A nanobody against an ArnR1-like winged helix-turn-helix protein

A tryptophan, with its broad aromatic ring, marked the binding site on the target, an ArnR1-like winged helix-turn-helix domain-containing protein from the TACK group. The binder was a nanobody. All structures and binding effects described here were computed, and none was measured.

Target sequence: MEPLRSKRTPYEIVWQILDYCRKPRKLTQIIQACNLNTSRAKKYLELLISKEMLSKNEEKYKTTKKGLNYLNLMQEVYQALFS

Starting nanobody, numbered sequentially rather than by an antibody scheme: QVQLQESGGGLVQAGGSLRVSCAASGRTSSAFSYAWFRQAPGKEREFLAAMSLLGSTHYGDSVRGRFTISRDYAKNSVDLQLDGLRPEDTAVYYCAASRSPIGYRVAEAYDYWGQGTQVTVSS

This is the structural model for those sequences.
Amino acid sequence: MEPLRSKRTPYEIVWQILDYCRKPRKLTQIIQACNLNTSRAKKYLELLISKEMLSKNEEKYKTTKKGLNYLNLMQEVYQALFS
Amino acid sequence: QVQLQESGGGLVQAGGSLRVSCAASGRTSSAFSYAWFRQAPGKEREFLAAMSLLGSTHYGDSVRGRFTISRDYAKNSVDLQLDGLRPEDTAVYYCAASRSPIGYRVAEAYDYWGQGTQVTVSS
């Protein structure tokens, strides 16, 4: 069954992951909090690590300074739209 | 700093309706996503509904079809309409907010919380 307009864009999923991982999080926590399956979560995590926005240490993922800067930029864009 | 204040709770007979409201204040609170949770005595906090920044909605399975979340951008409020109330809906209802444009189903992901409003459903 295809969701009509309830699907998140990739940018929204990236935002959720980076925001949720401001504190160190395990894969299972990210899957639950961001409503993903294991396969999709691993793809996003691999991408974000490759872009140095997320780091992995001892099976936990944490948003890097670069990732936090990305979140700040996105928040400013949305604030301009909704302020 | 974002502040959330719930209102609209009270006592209602089974089958009745209530509207609980969450007033949000503070810089940038209009650009947040919002959610409603509830907690009954002796139970864990339960996800009820979330509203994304752009208006998409998500509901918990136990309340799907009975509860409706809505958002008033002008008043900066997020309401939850509670229809078909049952005694098991008795709980403290909490508003939560996130800087993420898409809300979360897990309570621990939310940074901002109201103090809660009591809803009591009599048989």

That tryptophan, the target's W15, lay in a helix with E12, Q16, D19 and Y20. The nanobody's CDR3 loop ran across this stretch and reached the target's Q32 and A33, while CDR1 and CDR2 met a second helical patch at Y78, Q79 and F82. Each round altered the best nanobody so far, called the current lead, and was judged against it.

Round 1 combined L53→G in CDR2 with I102→V in CDR3. L53 had rested on the target's Y78 and F82, and I102 on its R8, E12 and Q16. The predicted hold on the target was looser. No reliable pose emerged, but both replacements removed nonpolar bulk, which may have left these surfaces poorly covered.

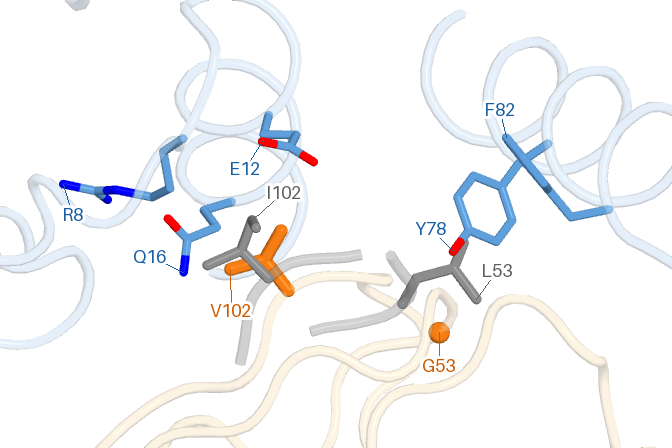
The binder's I102→V and L53→G are shown near the target's R8, E12, Q16, Y78 and F82, with old side chains in gray, new ones in orange and target residues in blue. These views use one predicted model apiece and draw its polar contacts as dashes; only those that persist from model to model count as bonds in the text.

Round 2 made L54→V, R99→Y and V106→S. L54 had touched the target's F82, R99 had sat near the like-charged R22, and V106 had lain against Q32 and A33. The variant behaved in the model as a compromised binder. Its placement was uncertain; trimming the nonpolar contacts may have cost more than removing the repulsion saved.

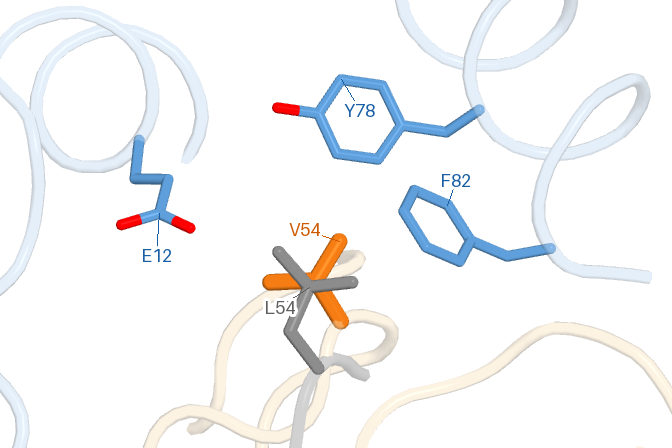
The binder's L54→V is shown beside the target's E12, Y78 and F82.

Round 3 tried A31→F in CDR1, where alanine had only grazed the target's Q75, Y78 and Q79. Predicted binding strength was lower than for the current lead. The ring offered more surface for packing, but without a dependable pose the contacts could not explain the result.

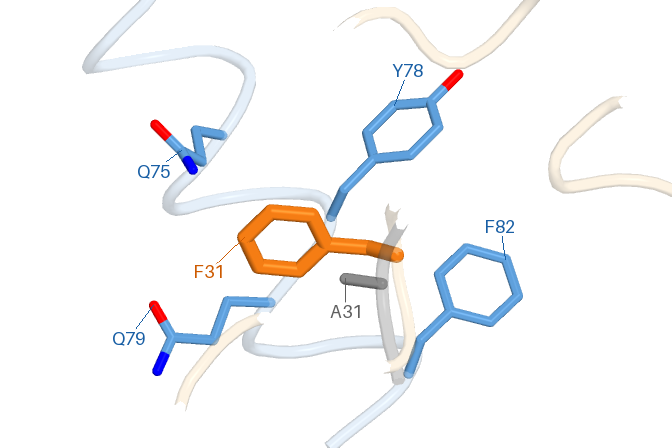
The binder's A31→F is shown with the target's Q75, Y78, Q79 and F82.

Round 4 paired L53→K with L54→W. Both leucines had leaned on the target's F82, and L53 also on Y78. Computed binding went down sharply, and the complex could not be placed with confidence. A charge and a bulky ring probably suited this aromatic patch less well than the leucines did. The starting design remained the current lead.

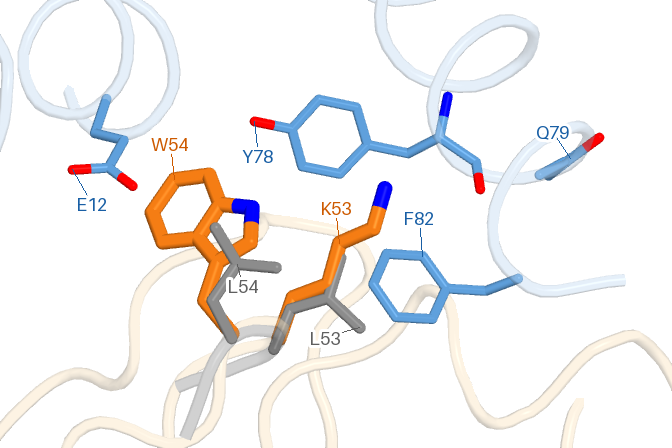
The binder's L54→W and L53→K, laid onto the earlier design's pose, are shown with the target's E12, Y78, Q79 and F82.

Round 5 introduced R99→V and G103→W in CDR3. R99 had been close to the target's R22, and G103 had made a backbone hydrogen bond to its Q16. The modelled hold was tighter, and the variant became the current lead. V99 made no lasting contact, whereas W103 kept the backbone bond and lay against the target's R8 and N35. The pose shifted: the binder's H58 reached the target's N35 and its S100 bonded to W15, while its T28 left Q79. An indole ring stacks well against arginine and amide groups, a plausible source of the gain, although this round did not separate the two replacements.

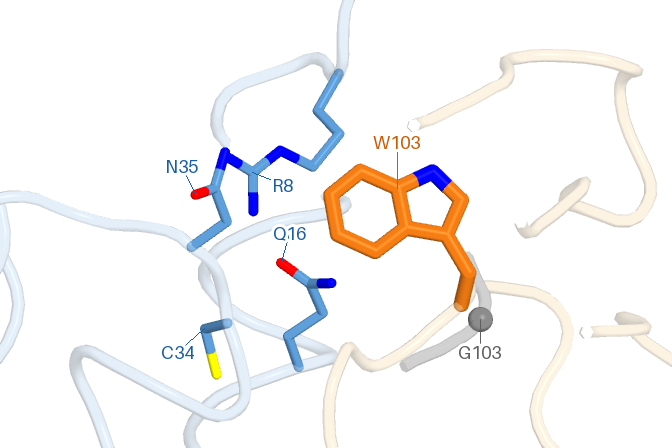
The binder's G103→W is shown among the target's R8, Q16, C34 and N35.

Round 6 tested A31→F on the new lead, in which the alanine had no stable contact. The variant was predicted to be a poorer binder. F31 found no steady partner either, and the binder's S100 and I102 lost their contacts with the target's W15. The ring apparently unsettled the fit without adding anything.

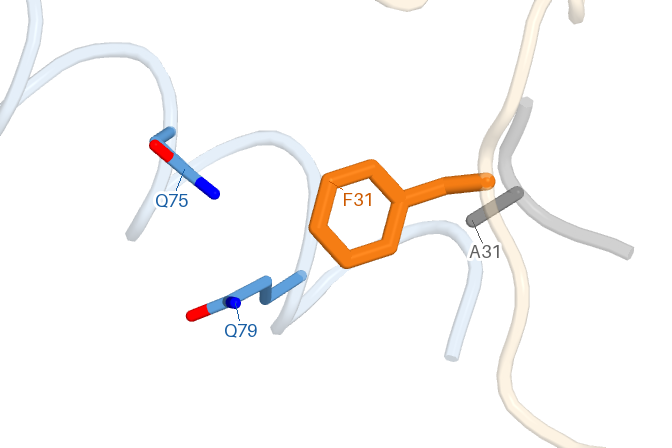
The binder's A31→F is shown near the target's Q75 and Q79.

Round 7 combined A31→F, H58→D and V99→R. Neither A31 nor V99 had engaged the target consistently, while H58 had touched and hydrogen-bonded to its N35. Predicted binding strength was far higher than for the current lead, and all three replacements were carried forward. F31 now settled against the target's Q79, F82 and S83, D58 kept the N35 contacts, and the restored R99 stayed clear. The binder's S52 also gained a hydrogen bond to the target's E12. Aspartate may have suited a position near the target's basic R5–R8 loop, but no single replacement could be credited. Since A31→F alone had been unfavorable, any benefit from it seemed to depend on its companions.

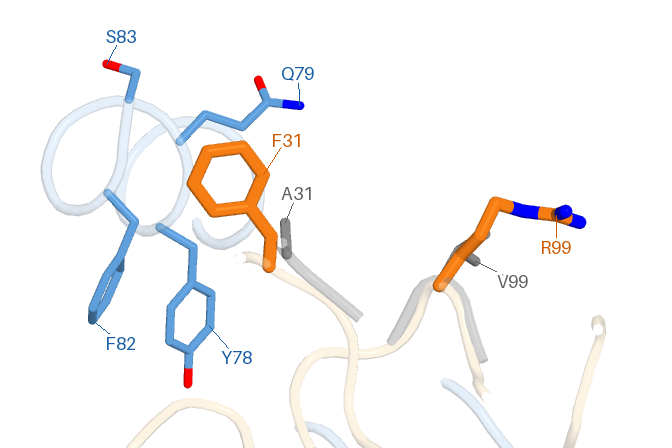
The binder's A31→F and V99→R are shown with the target's Y78, Q79, F82 and S83.

Round 8 made S52→D in CDR2, replacing the serine that bonded to the target's E12. Computed binding fell steeply. D52 formed a salt bridge with the target's R5, but the pose moved, the binder's S56 lost its backbone bond to R5, and its F31 left F82 and S83. Serine can donate a hydrogen bond to glutamate, whereas aspartate repels it, and the new salt bridge apparently did not repay the disruption.

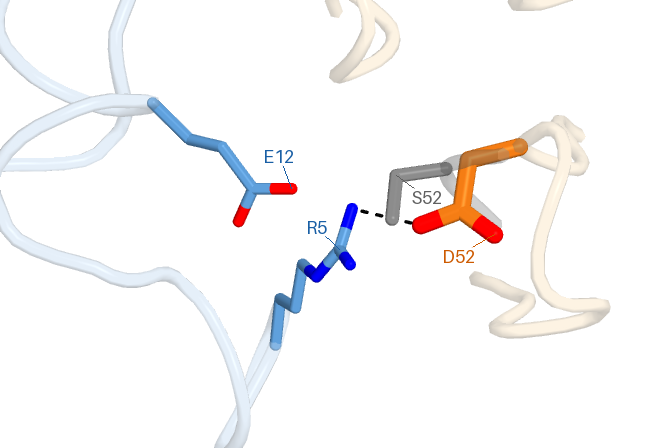
The binder's S52→D is shown with the target's R5 and E12.

Round 9 brought L53→Y, G55→L and S56→W into CDR2. L53 had covered the target's Y78 and F82, G55 had brushed P3, R5 and S6, and S56 had bonded backbone to backbone with R5 while touching K7 and R8. The predicted hold was much looser. Y53 kept only F82, and L55 hardly engaged. W56 spread over the target's R5–R8 loop and E12, but the backbone bond to R5 vanished, as did that between the binder's T57 and the target's S6. The added bulk probably kept the two backbones from pairing.

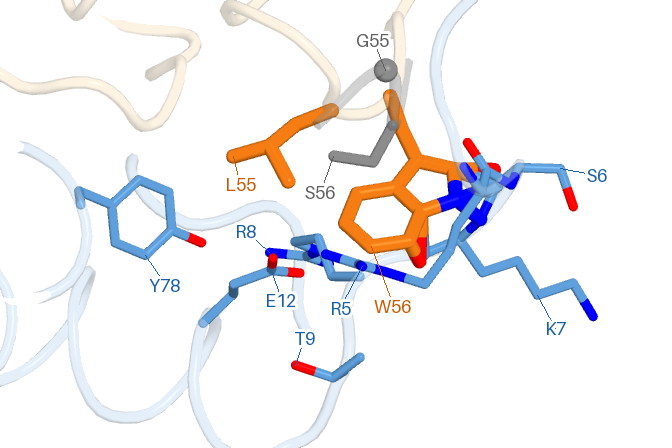
The binder's S56→W and G55→L are shown with the target's R5, S6, K7, R8, T9, E12 and Y78.

Round 10 tried F31→L, where the ring had lain on the target's Q79, F82 and S83. The variant behaved in the model as an improved binder and became the current lead. L31 kept Q79 and F82 but gave up S83, and the binder's L54 gained contact with the target's E12. Leucine may have offered enough nonpolar reach while being easier to accommodate than a rigid ring.

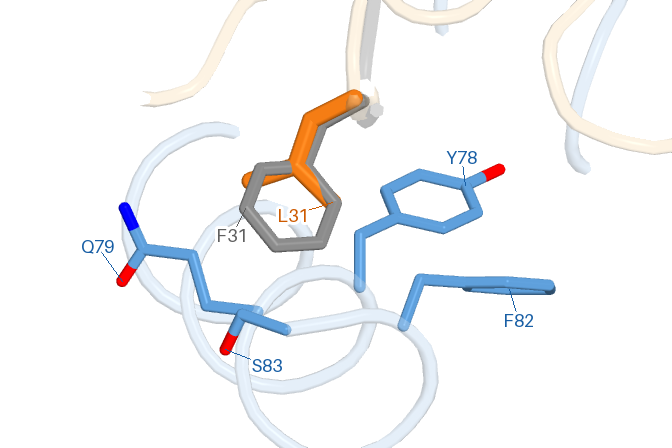
The binder's F31→L is shown beside the target's Y78, Q79, F82 and S83.

Round 11 made I102→T, W103→S and A107→P in CDR3. I102 had touched the target's R8, E12, W15 and Q16, W103 had covered R8 and N35, and A107 had no regular partner. Predicted binding strength was far below that of the current lead. T102 retained only W15 and Q16, S103 kept just the backbone bond to Q16, and P107 stayed out of contact. Both smaller side chains had let go of the target's R8, a likely part of the cost.

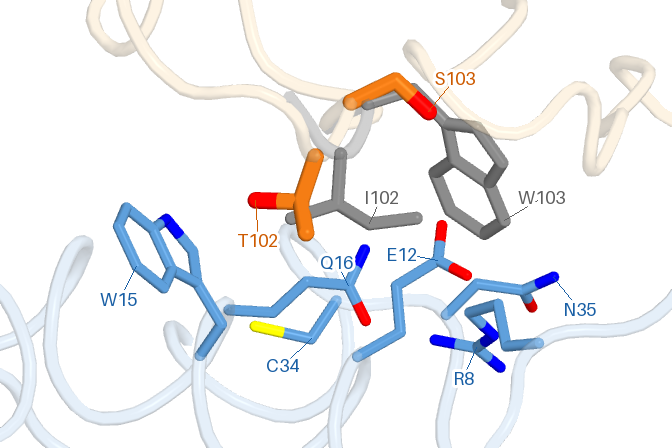
The binder's I102→T and W103→S are shown with the target's R8, E12, W15, Q16, C34 and N35.

Round 12 combined G55→F, S56→W and P101→F. G55 had skimmed the target's R5 and S6, S56 had bonded to R5 and touched R8, and P101 had nestled against W15 and Y78. Computed binding dropped greatly, and no trustworthy pose was found. Large rings may simply have lacked room where compact residues had sat.

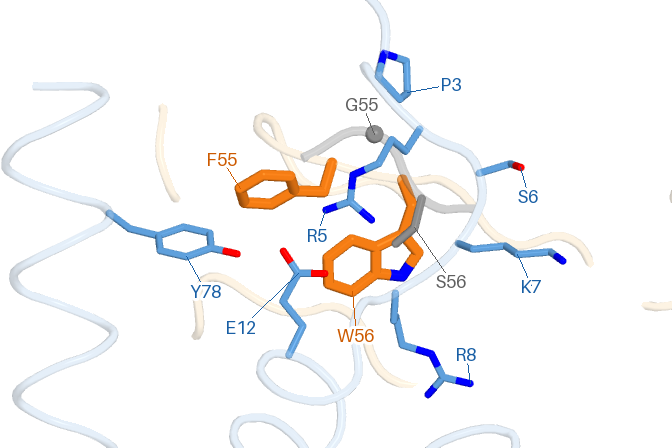
The binder's S56→W and G55→F are shown with the target's P3, R5, S6, K7, R8, E12 and Y78.

Round 13 introduced L53→R, S56→E and P101→T. L53 had lain on the target's Y78 and F82, S56 against R5 and R8, and P101 on W15 and Y78. The modelled hold was far looser. R53 bonded to the backbone of the target's F82 but left Y78, and T101 lost W15. E56 traded the backbone bond to the target's R5 for a salt bridge and came close to the like-charged E12. The new polar contacts seemed a poor exchange for close packing on aromatic rings.

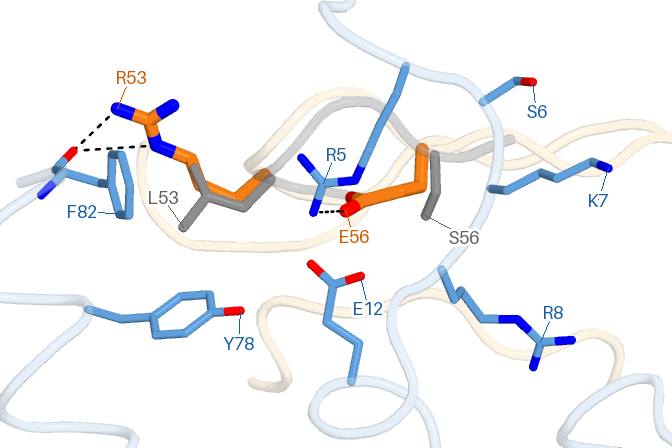
The binder's S56→E and L53→R are shown with the target's R5, S6, K7, R8, E12, Y78 and F82.

Round 14 restored two starting residues through D58→H and W103→G. D58 had hydrogen-bonded to the target's N35, and W103 had covered N35 and R8. The variant was predicted to be a severely compromised binder. H58 scarcely reached N35, G103 kept only the backbone bond to Q16, and the binder's S52 and S100 lost their bonds to the target's E12 and W15. Together, D58 and W103 appeared to steady the wider interface.

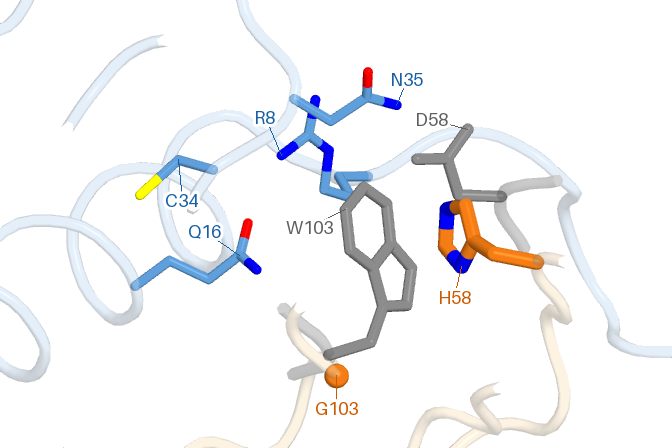
The binder's W103→G and D58→H are shown with the target's R8, Q16, C34 and N35.

Round 15 tested R105→F in CDR3. The arginine had touched the target's N35 and bonded backbone to backbone with its A33. Predicted binding strength was much lower than for the current lead. F105 made the same contacts, so these did not explain the difference.

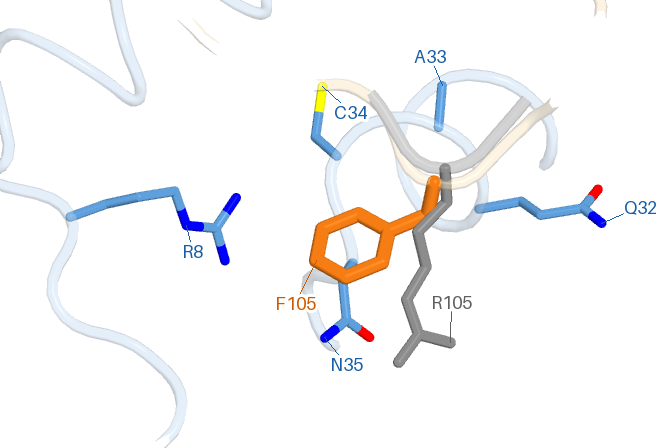
The binder's R105→F is shown with the target's R8, Q32, A33, C34 and N35.

Round 16 made S52→R, I102→V and R105→S. S52 had bonded to the target's E12, I102 had spanned R8, E12, W15 and Q16, and R105 had met A33 and N35. Computed binding declined heavily. R52 formed a salt bridge with E12, and S105 bonded to the backbone of the target's Q32, A33 and N35. However, V102 lost R8 and E12, and the binder's L53 and L54 slipped off the target's Y78 and E12, respectively. Lost packing probably outweighed the added polar bonds.

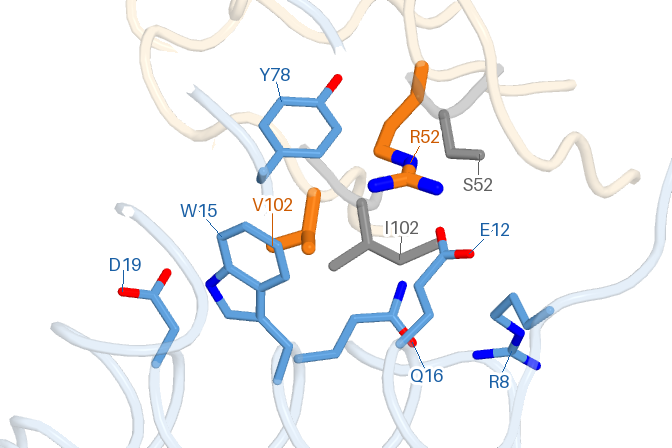
The binder's I102→V and S52→R are shown with the target's R8, E12, W15, Q16, D19 and Y78.

Round 17 combined T28→G, W103→S and A107→P. Of the old residues, only W103 had steadily engaged the target, at R8, N35 and Q16. The predicted hold was much looser. G28 and P107 made no lasting contact, S103 kept only the backbone bond to Q16, and the binder's S52, L54 and S56 lost contacts with the target's E12 or R8. Loss of the indole was the likeliest cause, though the glycine and proline could also have altered their loops.

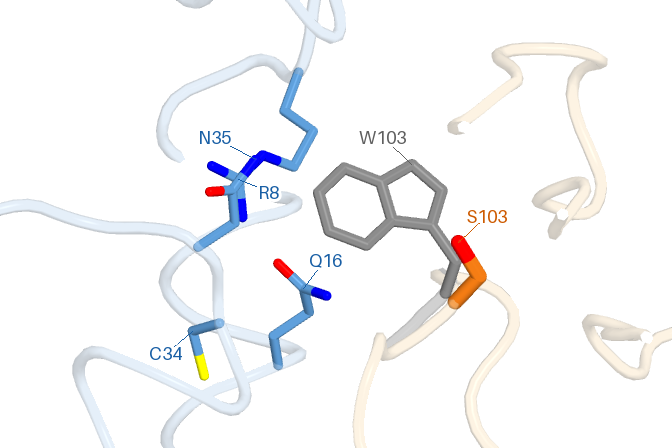
The binder's W103→S is shown with the target's R8, Q16, C34 and N35.

The best design overall was the lead from round 10, which differed from the start by A31→L, H58→D and G103→W. It was predicted to bind far better than the starting nanobody, with a confidently modelled interface.

Final nanobody: QVQLQESGGGLVQAGGSLRVSCAASGRTSSLFSYAWFRQAPGKEREFLAAMSLLGSTDYGDSVRGRFTISRDYAKNSVDLQLDGLRPEDTAVYYCAASRSPIWYRVAEAYDYWGQGTQVTVSS

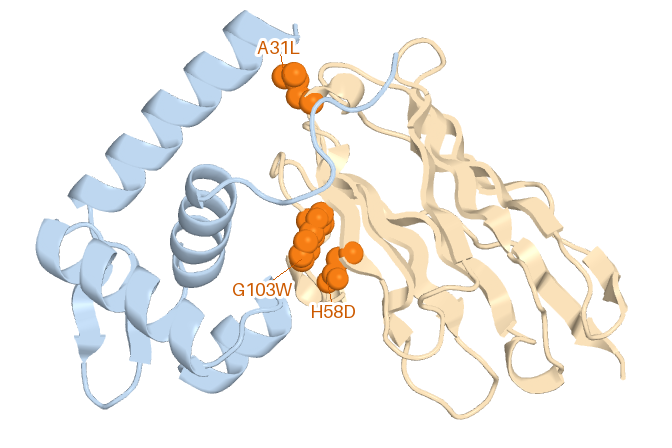
The whole final complex is shown with the target in pale blue, the binder in pale orange and the side chains that differ from the start as orange spheres.

The predictions favored a binder that covered the target's aromatic residues with nonpolar side chains of moderate size: leucines at binder positions 31, 53 and 54 around F82, proline at 101 against W15 and Y78, and isoleucine at 102 across R8, E12, W15 and Q16. They favored a large ring at binder position 103, over the target's R8 and N35, along with aspartate at 58 bonding to N35 and arginine at 105 beside it. Small residues were preferred at binder positions 52, 55 and 56, where the serines bonded to the target's E12 and the backbone of R5. The binder's S100, Y104, V106 and E108 completed the interface at the target's W15, D19, A33 and R25, respectively.

The predictions disfavored shrinking binder positions 102 and 103, crowding 55 and 56, placing a charge at 52 or 53, and putting phenylalanine at 105, although most of these were tested only in combination. New salt bridges that came at the expense of packing or backbone hydrogen bonds were best avoided.